The target is an Hpt domain-containing protein from Thermodesulfobacteriota, possibly a single domain of it: MDDTSALPLERPDIILDLDRLKKNCNNKLDIVVELLNHLQQKSGPKWIAAIEQGINSNNSEEVREVCHGMKGASATIFAWRISNLALEFEYLARDSAIQELSSRMPELTKLFNELSEWVKHQPELT

The starting binder is a nanobody (VHH) of 114 residues: QVQLVESGGGLVQAGGSLRLSCAASGSSIYYYMNGWYRQAPGKQRELVAAIIFDGFNVYADSVKGRFTLSRDNAKNTVYLQMNSLKPEDTAVYYCNVISGKEYWGQGTQVTVSS

Here is the predicted structure of the unmutated complex.
Amino acid sequence: MDDTSALPLERPDIILDLDRLKKNCNNKLDIVVELLNHLQQKSGPKWIAAIEQGINSNNSEEVREVCHGMKGASATIFAWRISNLALEFEYLARDSAIQELSSRMPELTKLFNELSEWVKHQPELT
Amino acid sequence: QVQLVESGGGLVQAGGSLRLSCAASGSSIYYYMNGWYRQAPGKQRELVAAIIFDGFNVYADSVKGRFTLSRDNAKNTVYLQMNSLKPEDTAVYYCNVISGKEYWGQGTQVTVSS
Repeated sequence: MDDTSALPLERPDIILDLDRLKKNCNNKLDIVVELLNHLQQKSGPKWIAAIEQGINSNNSEEVREVCHGMKGASATIFAWRISNLALEFEYLARDSAIQELSSRMPELTKLFNELSEWVKHQPELT
Repeated sequence: QVQLVESGGGLVQAGGSLRLSCAASGSSIYYYMNGWYRQAPGKQRELVAAIIFDGFNVYADSVKGRFTLSRDNAKNTVYLQMNSLKPEDTAVYYCNVISGKEYWGQGTQVTVSS
């Protein structure tokens, strides 16, 4: 059993834990870039569109399922702010709070834009 | 709590094949399977293959074309098919899952003899 007395926050309020992602990819930066590109260019737009569709059809369970998946996928690569917002959205969908979800969608698009800008400013990733 | 059980390791001759399994148990972990790592004696643990969201998989260059990931979501199990095994593939193979914190299995030994 590992010593837990110095463990960091389990869900930190940071856009991406790049050091941990690099470690899990055995410091292979081409794999890191491939993962981040897929998140930004494929998964992100797909999740946003799916959540908007669920909101527009008043289908809170559909939204909950998408947010649950986004939470897990983002956490897998340590994109913590996106994962944390996905968790909040999952709870809102569970409570059928469709209007609040709709009003907060700009927060999600803003986080993906922030990640994209953050990645561009990491010298080792460009 | 998440528990991971690796299986399928063993002794095999070079050129042979093995199939590793990683079965996950615990509530609400269907989206958090990460991948396979290996560690040879005296070396750092290295990524072998990862299942990424949306079915996007990545592989270490040393195993591309020889190793294949697959997943059975109904059984909550990830498989690593290892073909054309080489002595340098000898290691303890671990699966891991991230679900709020990192979980690791105890590992399964793969030994490839020449």

The site spans helical target residues from Arg20 to Trp47 and from His68 to Ile77, together with loop residues Asn26, Lys28 and Phe78. Numbering is sequential along each chain and follows no antibody scheme. All structures and effects reported here are computed, not measured. Every substitution is made in the binder, on the running best, which is initially the starting sequence.

## Design 1

As a result of Glu102→Gly in CDR3, predicted affinity is neither gained nor lost. The salt bridge to target Arg20 disappears and the pose shifts. Binder Tyr32 and Phe53 lose some packing, while Tyr31 gains a backbone hydrogen bond to target Thr76 and Ile98 meets target Asn24, which may compensate. The starting sequence is retained.

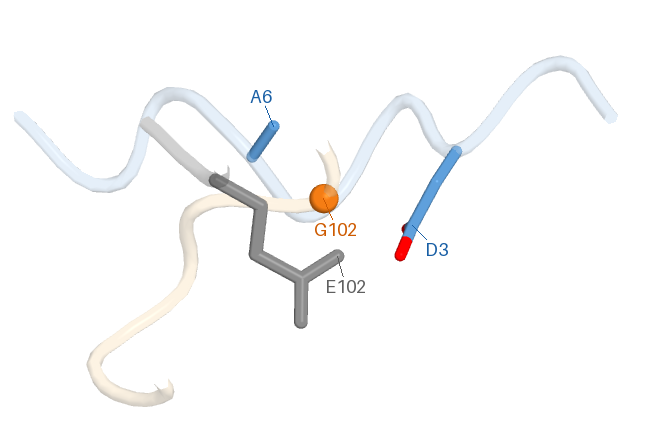
Glu102→Gly near target Asp3 and Ala6, with the old binder laid onto the new pose (old side chain gray, new orange, target residues blue). The close-ups each come from a single predicted structure, whose polar contacts are dashed; only those that persist from model to model count as bonds in the text.

## Design 2

Swapping in Val58→Lys (CDR2) and Ile98→Tyr (CDR3) is predicted to leave a weaker binder, and no reliable pose emerges. Val58 had rested on target Ile31, and Ile98 on target Thr76 and Phe78. A charge or a bulkier ring may fit these largely nonpolar contacts poorly, but the two effects cannot be separated. Neither substitution is kept.

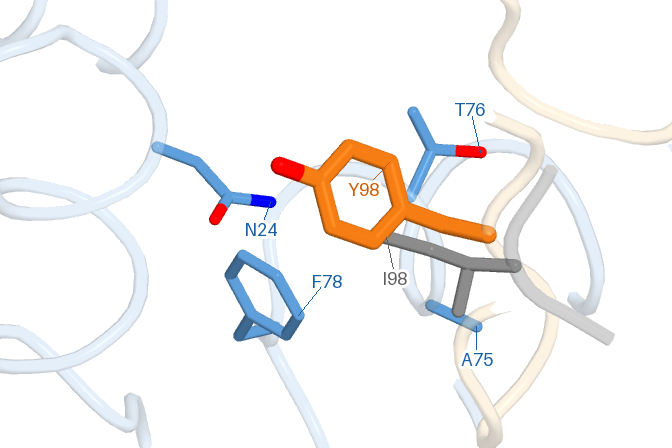
Ile98→Tyr laid onto the earlier pose, beside target Asn24, Ala75, Thr76 and Phe78.

## Design 3

There is reason to expect that Lys101→His in CDR3 makes binding neither stronger nor weaker. Lysine only grazes target Glu10, and histidine only grazes target Leu7, so little seems to be at stake. Lys101 stays.

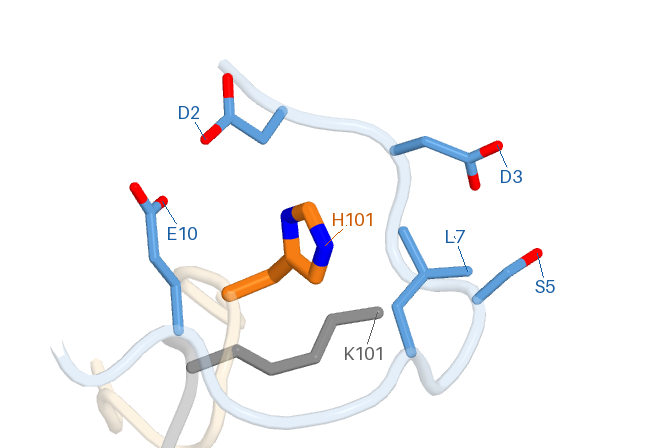
Lys101→His with target Asp2, Asp3, Ser5, Leu7 and Glu10.

## Design 4

With Tyr32→Leu in CDR1, computed affinity is essentially unchanged. The tyrosine lies against target Gly72, whereas leucine makes only glancing contact there and with target Thr76. Binder Asp54 also loses its hydrogen bond to target Ser43. Both losses appear tolerable in this pose, but the running best keeps Tyr32.

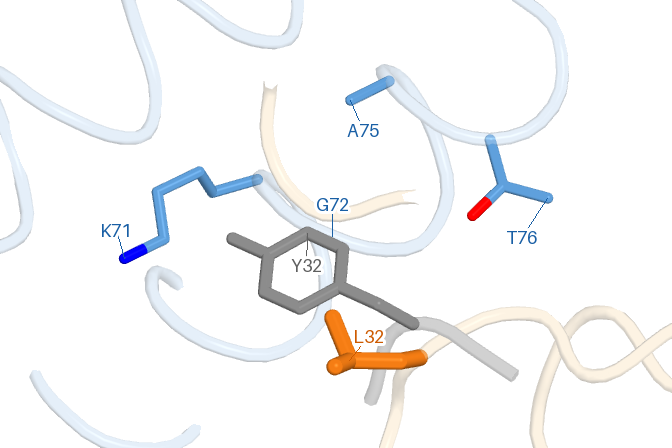
Tyr32→Leu with target Lys71, Gly72, Ala75 and Thr76.

## Design 5

Introducing Phe56→Tyr in CDR2 is expected to leave an equally good binder. The ring still covers target His38, and a hydrogen bond replaces its packing against target Glu34. Binder Phe53 meanwhile loses contact with target His38, Leu39 and Ser43, perhaps offsetting the new bond. The substitution is not adopted.

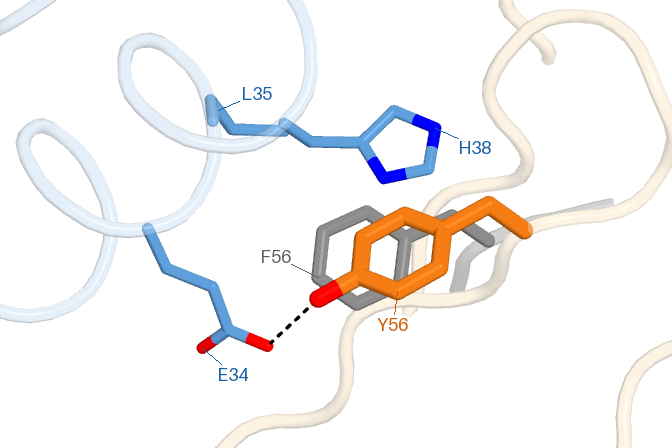
Phe56→Tyr with target Glu34, Leu35 and His38.

## Design 6

Tyr32→Phe and Asp54→Leu (CDR2) together are expected to weaken binding, and the binder cannot be placed with certainty. Phenylalanine retains the kind of ring that lay on target Gly72. Leucine cannot reproduce the aspartate's hydrogen bond to target Ser43 or its salt bridge to target Lys46. That makes it a plausible cause, though it is not tested alone. The pair is discarded.

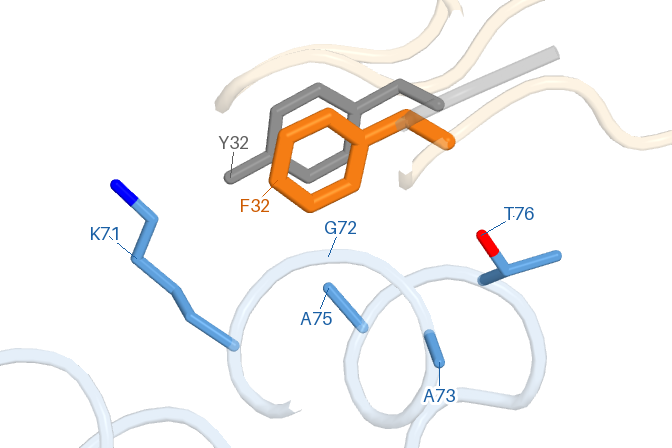
Tyr32→Phe laid onto the earlier pose, beside target Lys71, Gly72, Ala73, Ala75 and Thr76.

## Design 7

As a result of Phe56→Leu, modelled affinity neither rises nor falls. Leucine gives up target Glu34 but still leans on target His38. All three residues tried here share that contact, suggesting that it does not require an aromatic ring. Phe56 remains.

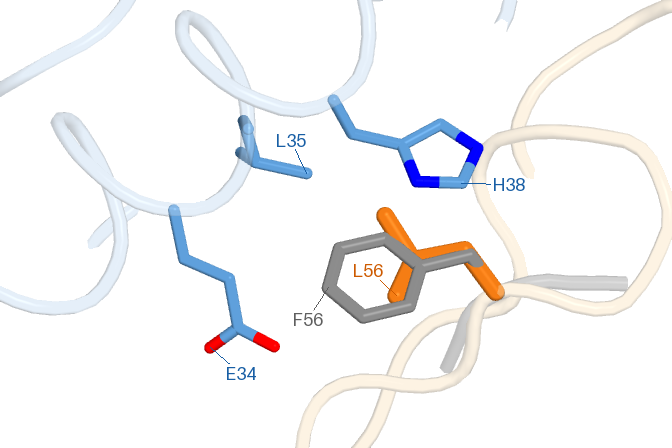
Phe56→Leu with target Glu34, Leu35 and His38.

## Design 8

Swapping in Phe53→Ile in CDR2 leaves a binder of about the same predicted strength. Phenylalanine touches target His38, Leu39, Ser43, Ala73 and Ile77, while the smaller isoleucine sits against Trp47 and Ala73. As the pose shifts, binder Tyr32 reaches target His68, Ile98 reaches target Ala75, and Asp54 loses its bond to target Ser43. The exchanges seem to balance, and the running best is unchanged.

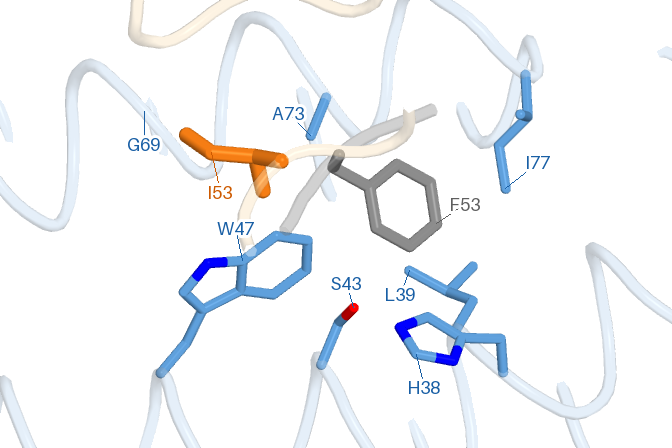
Phe53→Ile with target His38, Leu39, Ser43, Trp47, Gly69, Ala73 and Ile77.

## Design 9

There is reason to expect that Phe53→His makes binding stronger. Histidine trades the broad contacts of phenylalanine for packing on target Trp47 and Ala73. Isoleucine has the same partners without the benefit, so these contacts alone do not explain the gain. A compact, polar ring may better suit a pocket that includes target Ser43. This design becomes the running best.

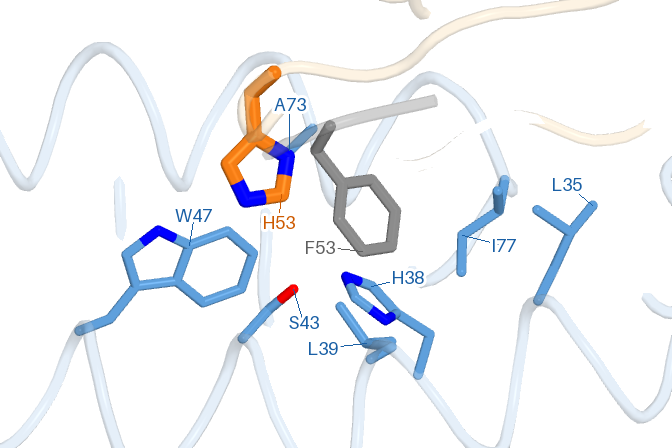
Phe53→His with target Leu35, His38, Leu39, Ser43, Trp47, Ala73 and Ile77.

## Design 10

Glu102→Gln brings neither gain nor loss in predicted affinity. In the running best, glutamate pairs with target Arg20 and hydrogen-bonds to target Asn24. The neutral amide keeps only the latter. The backbone of binder Gly100 also releases target Arg20, while binder Lys64 gains a salt bridge to target Glu34. The charge at 102 again seems dispensable, but glutamine is not adopted.

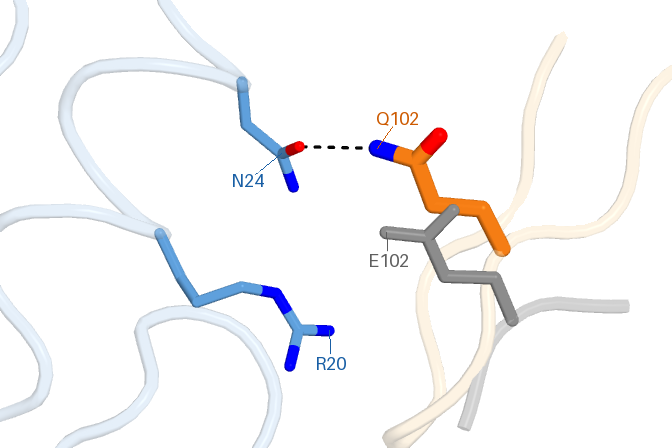
Glu102→Gln with target Arg20 and Asn24.

## Design 11

Swapping in Ser99→Arg and Glu102→Gly, both in CDR3, is predicted to leave a much stronger binder. Neither new residue holds a lasting target contact, and the bonds from binder Glu102 and Gly100 are lost. The pose shifts, however: binder Met33 now packs against target Leu35 and forms a backbone hydrogen bond to target Thr76, and binder Leu47 meets target Cys25.

The benefit may come from this reseating. Glycine alone made no difference on the starting sequence, and arginine is never tested alone, so the credit belongs to the pair. Both enter the running best.

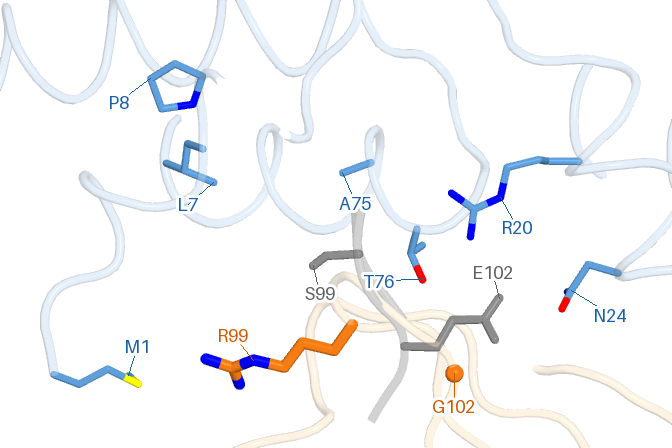
Ser99→Arg and Glu102→Gly with target Met1, Leu7, Pro8, Arg20, Asn24, Ala75 and Thr76.

## Design 12

Met33→Ala in CDR1 is expected to make binding much weaker, and it yields no dependable pose. Methionine had packed against target Leu35 and Thr76, with a backbone hydrogen bond to the latter. Alanine could in principle make that bond, which points to the long nonpolar side chain as the important feature. Met33 is retained.

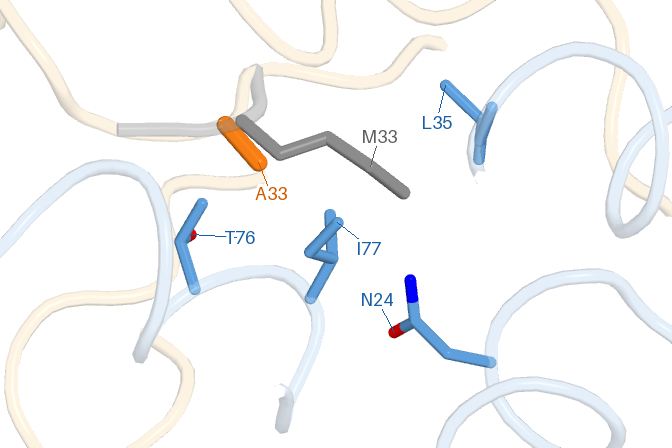
Met33→Ala laid onto the earlier pose, beside target Asn24, Leu35, Thr76 and Ile77.

## Design 13

As a result of Val58→Ala, much predicted affinity is lost, and the binder's placement becomes uncertain. Valine had nestled among target Ile31, Glu34 and Leu35, a patch that alanine is probably too small to fill. The running best keeps Val58.

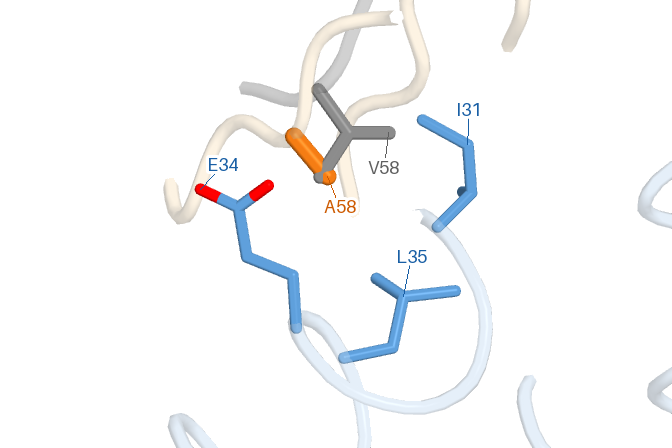
Val58→Ala with target Ile31, Glu34 and Leu35.

## Design 14

Swapping in Lys101→Gly should, by prediction, leave an equally good binder. Neither residue engages the target persistently, consistent with the indifference to histidine at this position. Lysine is kept.

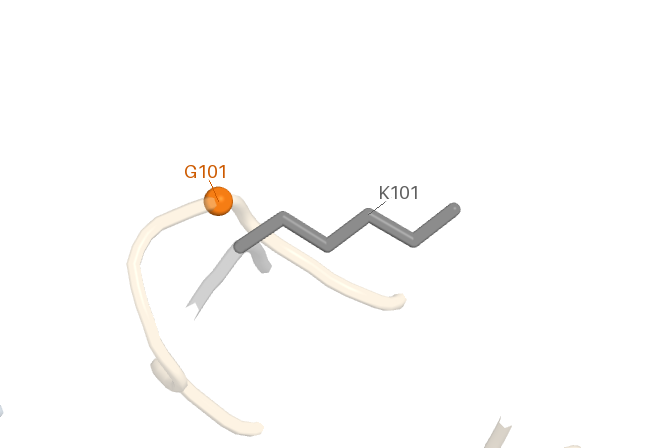
Lys101→Gly, with no target residue close enough to be drawn.

## Design 15

There is reason to expect that Tyr32→Asp with Ile52→Val (CDR2) makes binding much weaker. Tyrosine had covered target Gly72 and Thr76, whereas aspartate just brushes Thr76. Isoleucine had pressed on target His38, whereas the shorter valine scarcely reaches it or target Leu35.

Binder Met33 and Ile98 lose their backbone hydrogen bonds to target Thr76, and the bond to target Ser43 passes from binder His53 to Asp54. Either substitution could contribute to this loosening, and neither is kept.

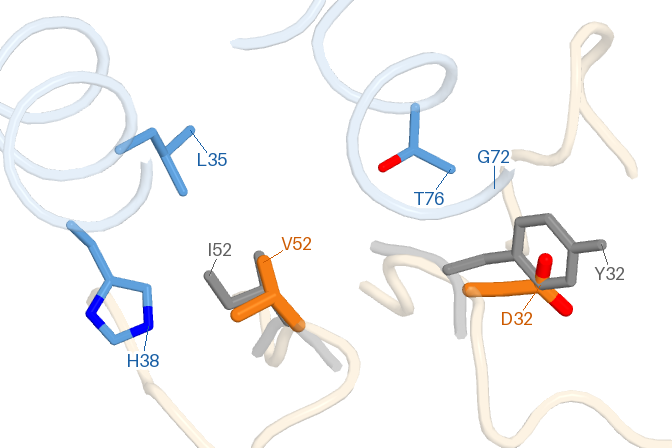
Tyr32→Asp and Ile52→Val with target Leu35, His38, Gly72 and Thr76.

## Design 16

With Asn34→Ile (CDR1) and Ile52→Val, computed affinity falls sharply and no credible pose is found. Asn34 has no stable target contact in the running best, so any effect there may be indirect. Shortening residue 52 may again loosen its hold on target His38, but valine is never tested alone. The pair is dropped.

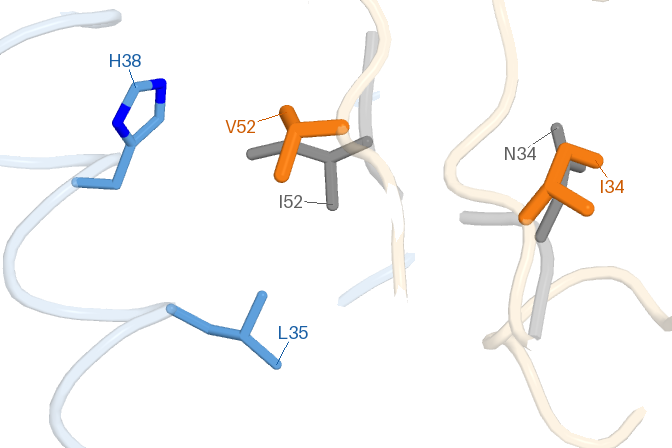
Asn34→Ile and Ile52→Val with target Leu35 and His38.

## Design 17

Introducing Tyr30→Lys in CDR1 is predicted to leave a stronger binder. Neither side chain makes a sustained contact with the target, so the contacts do not explain the improvement. This design becomes the running best.

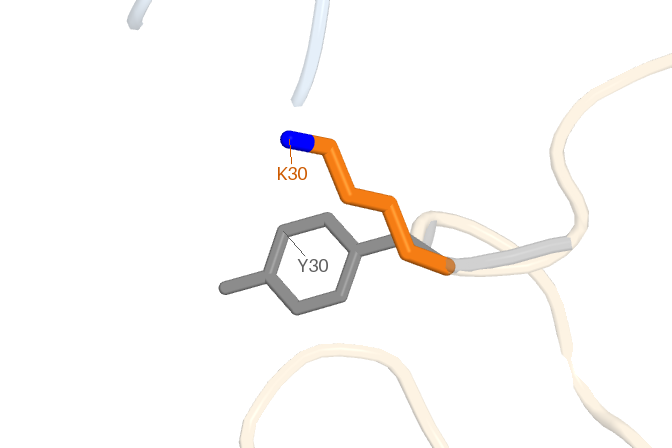
Tyr30→Lys, with no target residue close enough to be drawn.

## Design 18

Tyr32→Asp on its own is expected to make binding much weaker. Packing on target Gly72 and Thr76 again dwindles to a light touch on Thr76, so this substitution could suffice to explain Design 15. Leucine also made little contact yet was tolerated, albeit in an earlier pose. The penalty may therefore reflect a carboxylate placed against an uncharged helix face. Tyr32 stays.

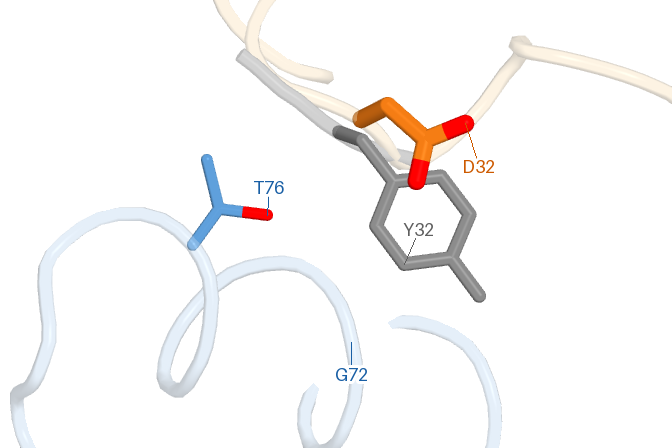
Tyr32→Asp with target Gly72 and Thr76.

## Final design and target preferences

The best design overall is Design 17, which carries Tyr30→Lys, Phe53→His, Ser99→Arg and Glu102→Gly. Its interface is modelled with confidence, and it is predicted to bind far better than the starting nanobody.

Final sequence: QVQLVESGGGLVQAGGSLRLSCAASGSSIKYYMNGWYRQAPGKQRELVAAIIHDGFNVYADSVKGRFTLSRDNAKNTVYLQMNSLKPEDTAVYYCNVIRGKGYWGQGTQVTVSS

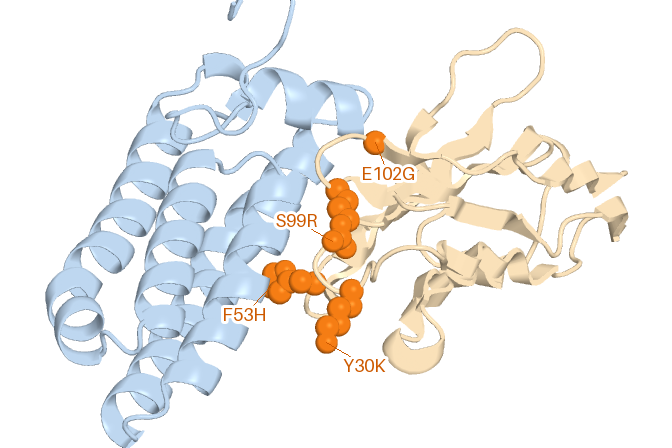
The whole final complex, with the target pale blue, the binder pale orange and side chains that differ from the start as orange spheres.

The predictions favor nonpolar side chains of adequate size at the core: binder Met33 against target Thr76, and Val58 on target Ile31, Glu34 and Leu35. They also favor an uncharged residue at binder position 32, such as tyrosine, over target Gly72 and Thr76. At position 53, the preferred residue among those tried is histidine, which in the final model packs on target Trp47 and Ala73 and hydrogen-bonds to Ser43.

Binder Ile52 and Asp54 at target His38, and Ile98 at target Asn24, Thr76 and Phe78, seem worth preserving, although they are changed only in pairs. The framework adds contacts not tested by substitution, including binder Tyr37 with target Asn24, Leu47 with target Cys25 and Ile31, and salt bridges from Glu46 to target Lys28 and Lys64 to target Glu34.

Binder position 56 accepts leucine or either aromatic residue tried, position 101 is permissive, and the salt bridge to target Arg20 is expendable. Lys30 and the Arg99–Gly102 pair are favored despite lacking steady target contacts. The clearest things to avoid, according to the predictions, are alanine at binder position 33 or 58 and aspartate at position 32.